Client: The target is ribosomal protein S1 from leotiomyceta, possibly just one domain of it: MSFQDPKKTGQADAPKIHKIRITLTSRKVQSLEKVCTELIDRAKSKDLRVKGPVRLPTKNLKITTRKTPCGEGSKTWDTYEMRIHKRLIDLNAPTEVVKQIIINIEAGVEVEVTIAA

The starting nanobody is: QVQLVESGGGLVQAGGSLRLSCAASGRILSPPEMAWFRQAPGKEREFVAAVKYGGSTNYADSVKGRFTISRDNAKNTVFLQMNSLKPEDTAVYYCAALVRYLLGNVRIIEPYWGQGTQVTVSS

Here is the predicted structure of the unmutated complex.
Amino acid sequence: MSFQDPKKTGQADAPKIHKIRITLTSRKVQSLEKVCTELIDRAKSKDLRVKGPVRLPTKNLKITTRKTPCGEGSKTWDTYEMRIHKRLIDLNAPTEVVKQIIINIEAGVEVEVTIAA
Amino acid sequence: QVQLVESGGGLVQAGGSLRLSCAASGRILSPPEMAWFRQAPGKEREFVAAVKYGGSTNYADSVKGRFTISRDNAKNTVFLQMNSLKPEDTAVYYCAALVRYLLGNVRIIEPYWGQGTQVTVSS
């Protein structure tokens, strides 16, 4: 370490590279694929090396409700299954760069970015 | 955007006690997971204690029974009560938080570190 470390002279704190994991989930596979493609394209335009998208196992959620809201009528249950699609994208980049990539993500796709220490 | 403010370090005699605190401020979606680490001279930074969102705690074996981590749920503040201090506890103690927040509609999970506070235990 020295006082004249080149990364110290790059102002605004020379950006540290972090391992970044972007997890995407959606009920709509078309929207999920579109967002994955957009994020990967944005990352490549910033000269980042990108791994993925990795398809993760689809989760099936079961939600059981009553068919009638109340009353004594026929007491039956509906079971709903929802498919939750999931994708994973890994990259190494400064946090600031990743925050620029994830702007304007369409609704209907849940995006979570995990930044490693 | 998020700042960790540590306090409570100092010089104490062996067998004594000290209480460290660390407050997280800024835009925070939910109470963060918070932890304490320490680094003695010439050694690597090591885990000391952590408290999760739900209040569960865990400790390094070297401090179990002597140190207690706690939090103020309303203020995103974590405390480390250090009792029965030994000279080998001498180190710089760092607060860490795993902060969750929104950037637009994207959930970000980002680690933050404090600047550290010196704890010195004299024999």
């Amino acid at each position: 370490m020295s006082f004249q470390d080149p990364k110290k002279t790059g102002q605004a704190d020379a950006p540290k590279i972090h391992k970044i994991r972007i997890t995407l989930t959606s009920r709509k596979v078309q929207s999920l694929e579109k967002v994955c493609t957009e994020l990967i394209d944005r990352a490549k335009s910033k000269d980042l090396r990108v791994k993925g998208p990795v398809r993760l196992p689809t989760k099936n959620l079961k939600i059981t409700t009553r068919k009638t809201p109340c009353g004594e009528g026929s007491k039956t249950w509906d079971t709903y299954e929802m498919r939750i699609h999931k994708r994973l994208i890994d990259l190494n980049a400064p946090t600031e760069v990743v925050k620029q990539i994830i702007i304007n993500i369409e609704a209907g796709v849940e995006v979570e970015v995990t930044i490693a220490a | 955007q998020v700042q960790l403010v540590e306090s409570g370090g100092g010089l104490v005699q062996a067998g004594g006690s000290l209480r460290l605190s660390c407050a997280a401020s800024g835009r925070i979606l939910s109470p963060p997971e918070m932890a304490w680490f320490r680094q003695a001279p010439g050694k690597e930074r090591e885990f000391v204690a952590a408290v999760k969102y739900g209040g569960s705690t865990n400790y390094a074996d070297s401090v179990k029974g002597r140190f207690t981590i706690s939090r103020d749920n309303a203020k995103n503040t974590v405390f480390l009560q250090m009792n029965s201090l030994k000279p080998e506890d001498t180190a710089v103690y760092y607060c860490a938080a795993l902060v969750r927040y929104l950037l637009g509609n994207v959930r970000i999970i980002e680690p933050y570190w404090g600047q550290g506070t010196q704890v010195t235990v004299s024999s």

Consultant: Every structure and outcome here is a computed prediction, untested by experiment.

Client: Numbering straight along each chain, what does S56T do to the binder?

Consultant: Ser56, in CDR2, has no lasting contact with the target. Predicted affinity is about unchanged, so the starting design remains the baseline. Thr56 also stays clear, although elsewhere binder Ile109 picks up target Thr114.

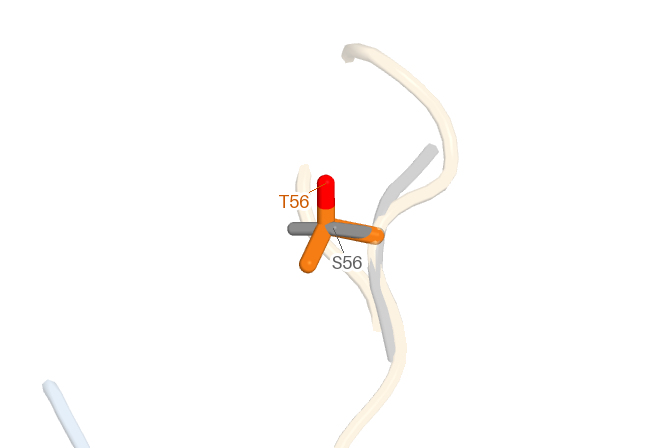
S56T with the old binder overlaid on the new pose, old side chain gray and new orange; target residues, otherwise blue, are too distant to appear. Here and below, any dashes link polar atoms that lie close in one sampled model; the text follows the consensus of the predictions, so the two can differ.

Client: And Y53L, in the same loop?

Consultant: Tyr53 is also off the interface. The mutant comes out level in the prediction and is not kept. Leu53 makes no steady contact either. Binder Arg45 and Trp113 reach target Asp5 and Gln4, while binder Leu103 loses target Ile102, with no apparent net benefit.

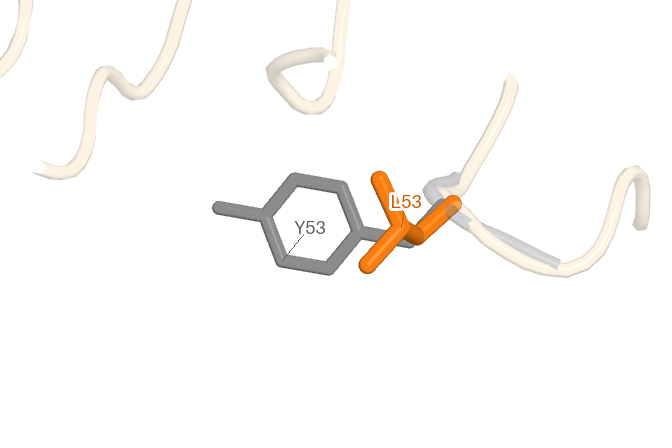
Y53L with the old binder overlaid on the new pose, and no target residue near enough to draw.

Client: What about E110D, in CDR3?

Consultant: Binder Glu110 forms a salt bridge with target Lys99 and rests against target Ile115. Predicted affinity falls sharply, and the edit is dropped. The mutant has no reliable binding pose. Aspartate keeps the charge but is one carbon shorter, so reach may be what matters.

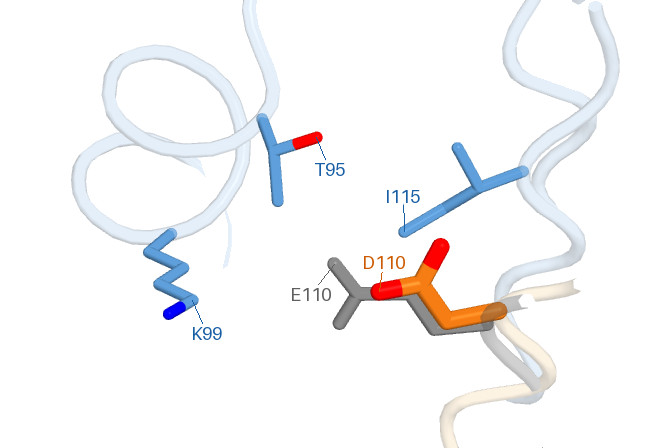
E110D beside target Thr95, Lys99 and Ile115.

Client: How does N105R fare?

Consultant: Binder Asn105 hydrogen-bonds to the backbone of target Ile105. Predicted affinity increases, making this mutant the baseline. Arg105 keeps that bond, adds others to the backbone of target Glu106 and Val109, and lies against target Ala107. Its long side chain, tipped with several hydrogen-bond donors, probably suits the exposed carbonyls of this loop, even though binder Leu103 slips off target Ile102.

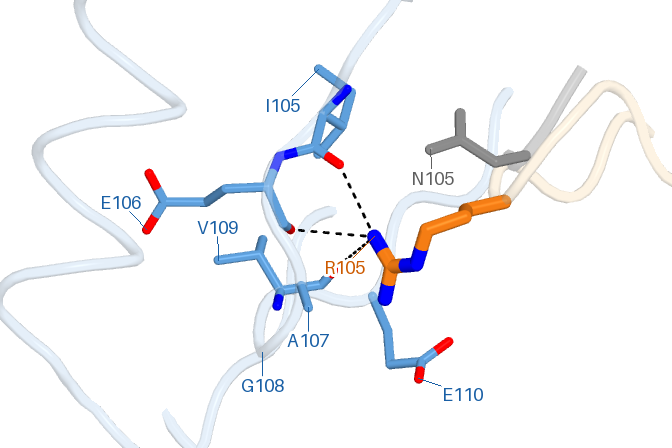
N105R beside the target stretch from Ile105 to Glu110.

Client: What happens with P111T?

Consultant: Binder Pro111 sits against the target's last residues, Ile115, Ala116 and Ala117. Predicted affinity holds steady, and proline stays. Thr111 makes backbone hydrogen bonds with Ile115 and Ala117, and binder Leu103 and Tyr112 gain some packing. Unlike proline, threonine has a backbone NH to donate, which may offset the loss of the ring.

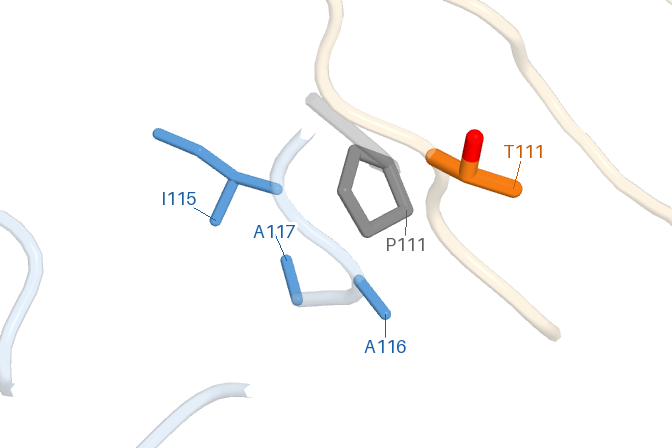
P111T beside target Ile115, Ala116 and Ala117.

Client: And V106F?

Consultant: Binder Val106 nestles among target Ile102, Val111 and Val113. The edit is computed to be strongly unfavorable and is discarded. No dependable pose emerges. The likely reason is size: this hydrophobic spot between a helix and a strand accommodates valine but may have no room for an aromatic ring.

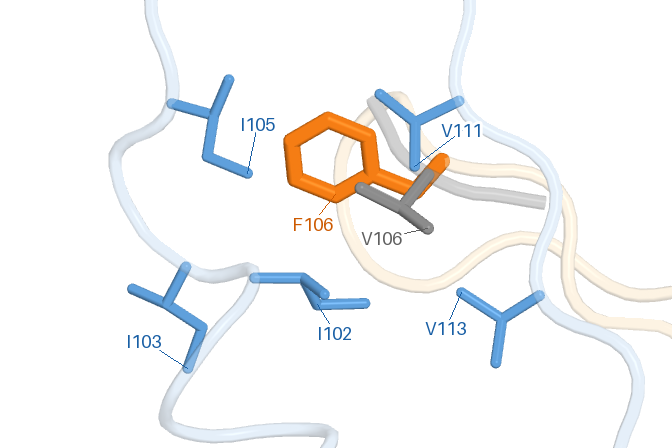
V106F among target Ile102, Ile103, Ile105, Val111 and Val113.

Client: What does P32L do, over in CDR1?

Consultant: Pro32 has no steady hold on the target. Predicted affinity rises, so P32L joins the baseline. Leu32 stays off the target too, but binder Arg45 gains a salt bridge with target Asp5, and binder Pro111 meets target Phe3. Removing a proline may let the loop settle differently, though the link is uncertain: the same salt bridge appears with Y53L, without benefit.

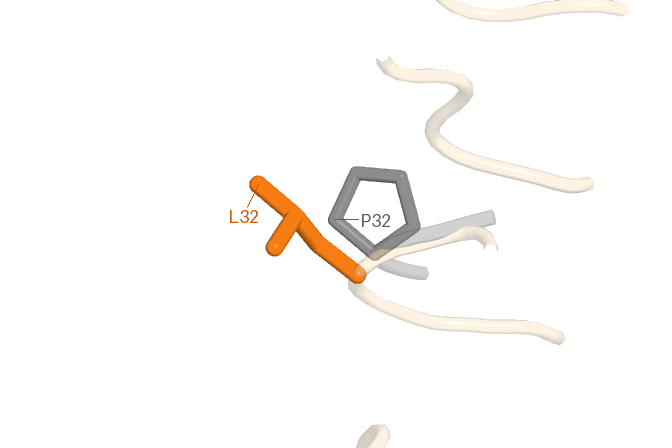
P32L, with no target residue close enough to show.

Client: How about P111S?

Consultant: Binder Pro111 now contacts target Phe3, Ile115 and Ala117. This mutant comes out behind in the prediction and is set aside. Ser111 only grazes target Phe3, Gln4 and Ile115. Serine lacks both proline's ring and threonine's methyl, so it probably offers too little nonpolar surface.

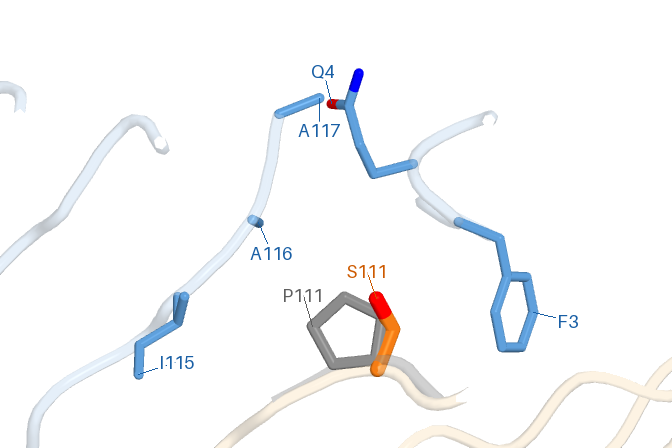
P111S with target Phe3, Gln4 and Ile115 to Ala117.

Client: What of R100Y+V106F+I109M?

Consultant: Binder Arg100 has no steady contact, and Val106 touches target Ile102 and Val111. Binder Ile109 lies against target Glu112 and Thr114, pairing its backbone with target Val113 and Ile115. Predicted affinity decreases steeply, and none of the edits is kept. The pose cannot be placed with confidence. V106F had that effect alone and could account for it, so little can be said about the other two.

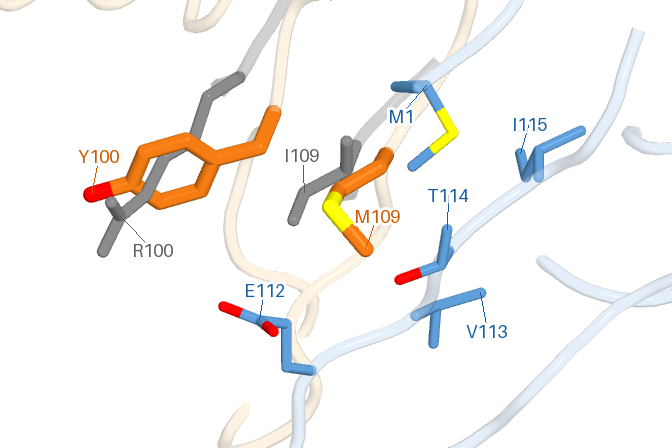
I109M and R100Y, with the mutant overlaid on the baseline's pose, near target Met1 and Glu112 to Ile115.

Client: And L98S?

Consultant: Binder Leu98, early in CDR3, leans on target Phe3. Predicted affinity hardly moves, so the baseline stands. Ser98 still touches Phe3 and also meets target Met1, suggesting that leucine's hydrophobic bulk is dispensable here.

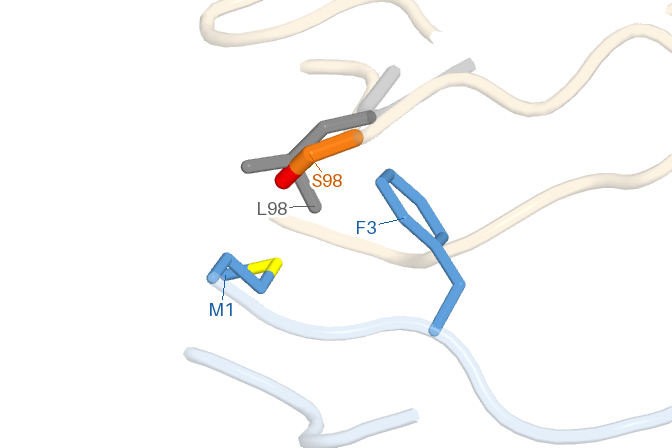
L98S beside target Met1 and Phe3.

Client: What does E110Q do?

Consultant: In this baseline, binder Glu110's steady contact is with target Ile115. The edit is computed to be roughly neutral and is not adopted. Gln110 preserves that packing. Since uncharged glutamine is tolerated while shorter aspartate fared badly on the starting design, length seems to matter more than charge.

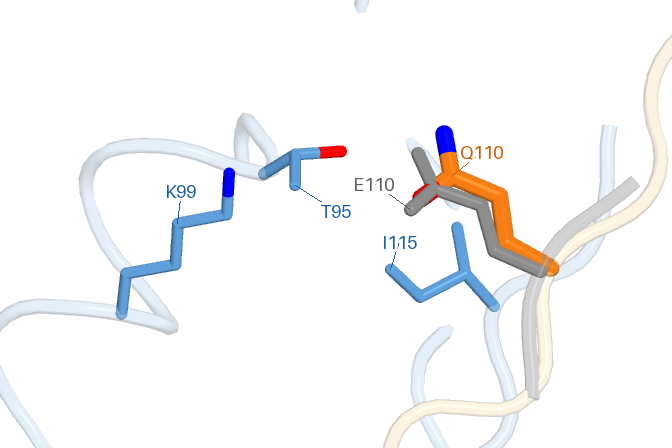
E110Q near target Thr95, Lys99 and Ile115.

Client: How does L98R compare?

Consultant: Again the edit replaces the leucine lying against target Phe3. The mutant comes out ahead in the prediction and becomes the baseline. Arg98 touches the same residue, so the contacts alone don't explain the gain. Arginine can lay its flat, charged tip against an aromatic ring, which might offer something leucine and serine cannot.

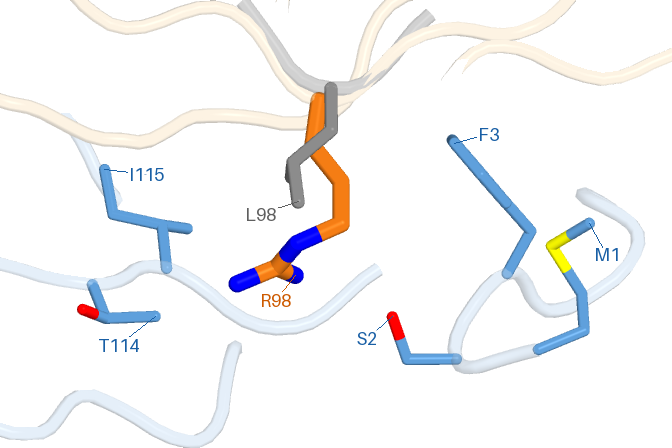
L98R with target Met1, Ser2, Phe3, Thr114 and Ile115.

Client: And P111M?

Consultant: Binder Pro111 is packed against target Phe3, Ile115, Ala116 and Ala117. Predicted affinity decreases, so proline is retained. Met111 holds Phe3 and Ala117 but loses the other two. Being nonpolar is apparently not enough: a long, flexible chain seems to fit less snugly than compact proline or threonine.

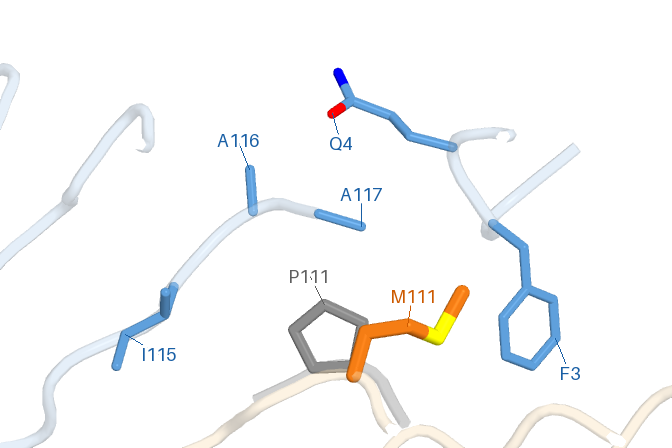
P111M near target Phe3, Gln4 and Ile115 to Ala117.

Client: What happens with E33D+L103Q+R105M?

Consultant: Binder Glu33 touches target Phe3, and Leu103 rests on target Lys99. Binder Arg105 bonds to the backbone of target Ile105, Glu106 and Val109, and forms a salt bridge with the target's Glu110. The combination falls far behind in the prediction and is dropped.

The pose shifts. Gln103 keeps Lys99 and adds a bond to its backbone, but Asp33 loses contact and Met105 merely brushes target Val111. Binder Ala35 and Phe37 let go of target Phe3, and binder Arg45 loses its packing on target Asp5. Methionine cannot replace arginine's hydrogen bonds, making R105M a plausible cause, though no edit is isolated.

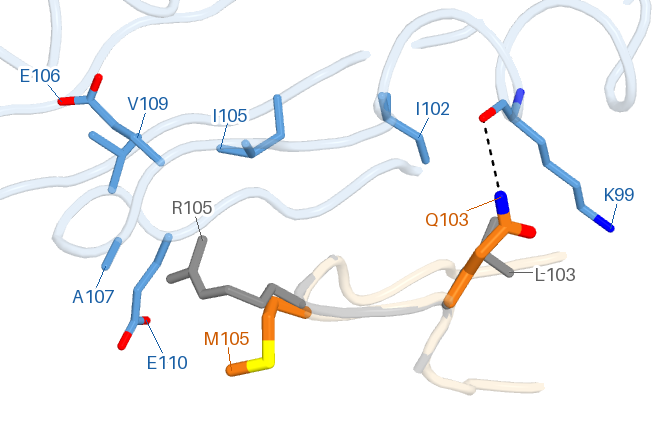
R105M and L103Q near target Lys99, Ile102, Ile105, Glu106, Val109 and Glu110.

Client: What about G54D?

Consultant: Gly54, in CDR2, lies away from the target. Predicted affinity stays much the same, and the edit is left out. Asp54 finds no partner, so its charge presumably has little to act on.

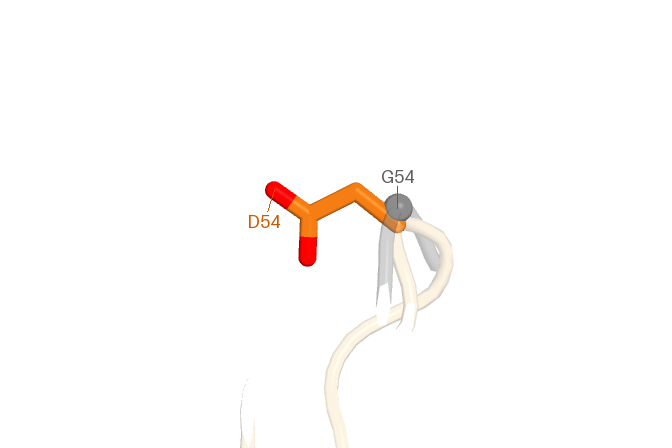
G54D, with no target residue within drawing range.

Client: And I109L?

Consultant: Binder Ile109 packs against target Glu112 and Thr114 while its backbone pairs with target Val113 and Ile115. The swap is computed to be unfavorable, so isoleucine stays. Leu109 keeps the backbone bonds and Thr114 but loses Glu112. Isoleucine branches next to the backbone, which favors an extended strand and probably fits this surface better.

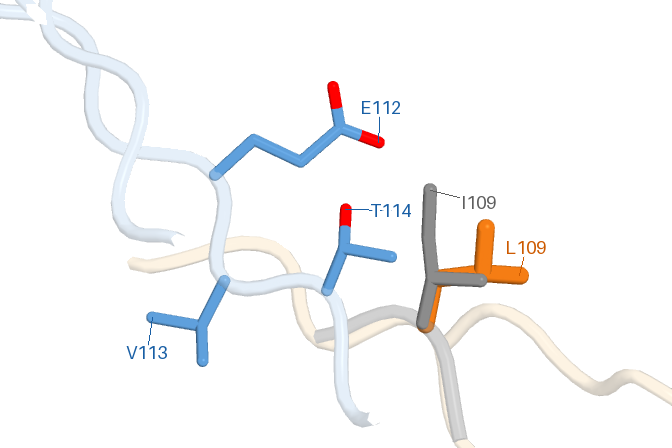
I109L beside target Glu112, Val113 and Thr114.

Client: How does A96G+R98Y+I109F fare?

Consultant: Binder Ala96 and Arg98 both touch target Phe3, and Ile109 runs along the target strand from Glu112 to Ile115. Predicted affinity falls a long way, leaving the baseline in place. Gly96 scarcely reaches Phe3. Tyr98 touches target Met1 and Phe3 and bonds to the backbone of target Ile115. Phe109 keeps isoleucine's contacts and adds Met1, while binder Val106 gains target Val113.

So extra contacts need not mean tighter predicted binding. Losing alanine's methyl, the arginine or the strand-favoring isoleucine could each contribute, but the effects cannot be separated.

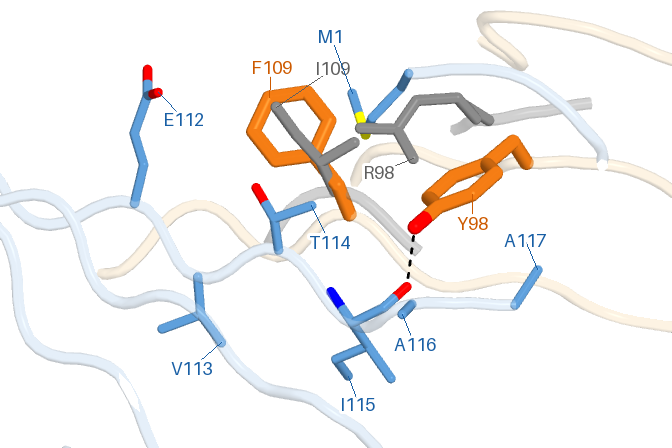
I109F and R98Y with target Met1 and Glu112 to Ala117.

Client: What does L102R do?

Consultant: Binder Leu102 is in CDR3 but has no consistent target contact. The prediction puts the mutant on a par with the baseline, and it is not carried forward. Arg102 makes no steady contact either, which probably explains why so different a side chain is tolerated.

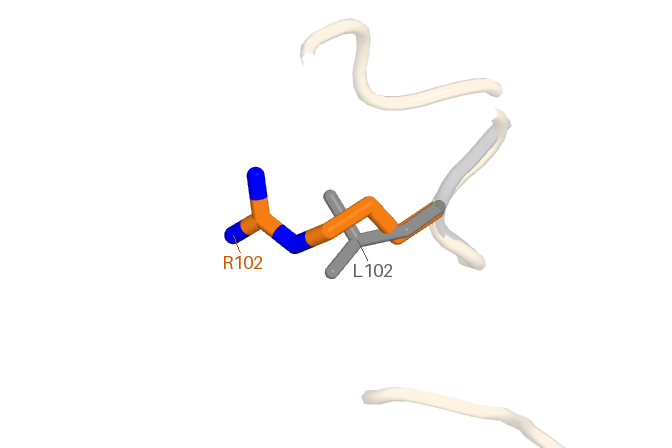
L102R, with no target residue near enough to appear.

Client: And P31V+Y53L+S56T?

Consultant: Pro31 in CDR1 and Tyr53 and Ser56 in CDR2 are all off the interface. Predicted affinity increases, and all three edits enter the baseline. None of the new residues holds the target, so contacts offer no explanation. Y53L and S56T were each neutral on the starting design, but P31V never appears alone, so the gain belongs to the set.

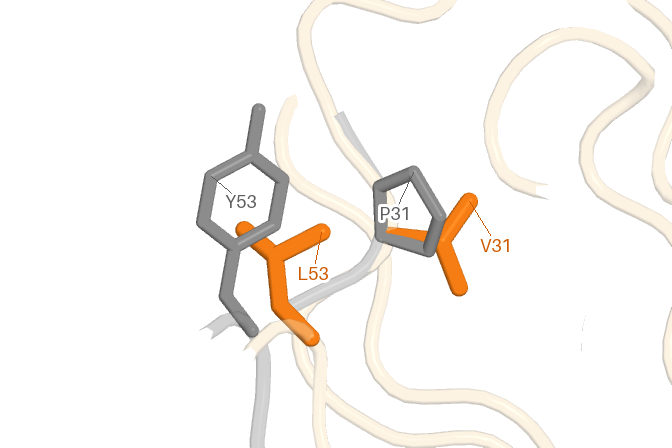
P31V and Y53L, with no target residue close enough to draw.

Client: Which design is best overall?

Consultant: That one, carrying P31V+P32L+Y53L+S56T+L98R+N105R. Its predicted affinity is far above the start's, and its interface is modelled with confidence. Its sequence is: QVQLVESGGGLVQAGGSLRLSCAASGRILSVLEMAWFRQAPGKEREFVAAVKLGGTTNYADSVKGRFTISRDNAKNTVFLQMNSLKPEDTAVYYCAARVRYLLGRVRIIEPYWGQGTQVTVSS

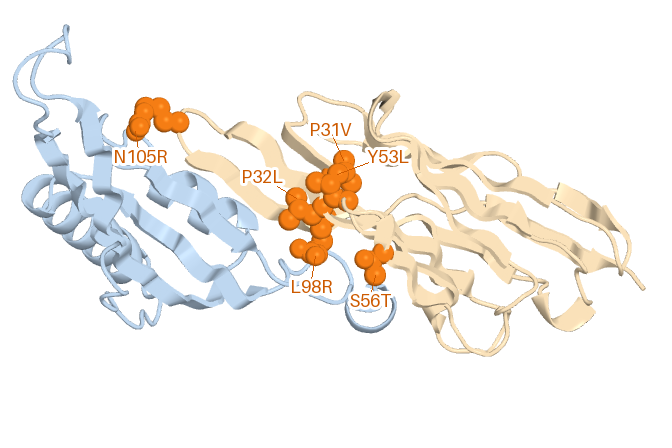
The final complex, target pale blue and binder pale orange, with side chains that differ from the start as orange spheres.

Client: So what does this target want from a binder?

Consultant: The predictions favor a CDR3 that lies along the target's last strand, with binder Arg107 and Ile109 pairing their backbones with target Val111, Val113 and Ile115. Along that stretch of the binder, they favor small, hydrophobic valine at 106, isoleucine at 109, a side chain of glutamate's length at 110, and a compact residue such as proline at 111.

Arginine is favored at binder position 105, where it bonds to the target's loop backbone, and at 98, against target Phe3. In the final model, binder Glu33, Ala35, Phe37, Ala96, Pro111 and Trp113 also surround Phe3. Binder Arg100, Arg105 and Arg107 meet the acidic patch of target Glu110 and Glu112, binder Arg45 pairs with target Asp5, and binder Tyr101, Leu103 and Glu110 hold target Lys99. Most of those supporting residues are never edited alone, so their importance is inferred from the structure.

Away from the interface, CDR2 tolerates the substitutions tried, and replacing Pro32 with leucine is favored, presumably indirectly. The predictions argue against phenylalanine at 106, leucine at 109, aspartate at 110, and serine or methionine at 111: along this strand, even a chemically similar side chain can be the less suitable shape.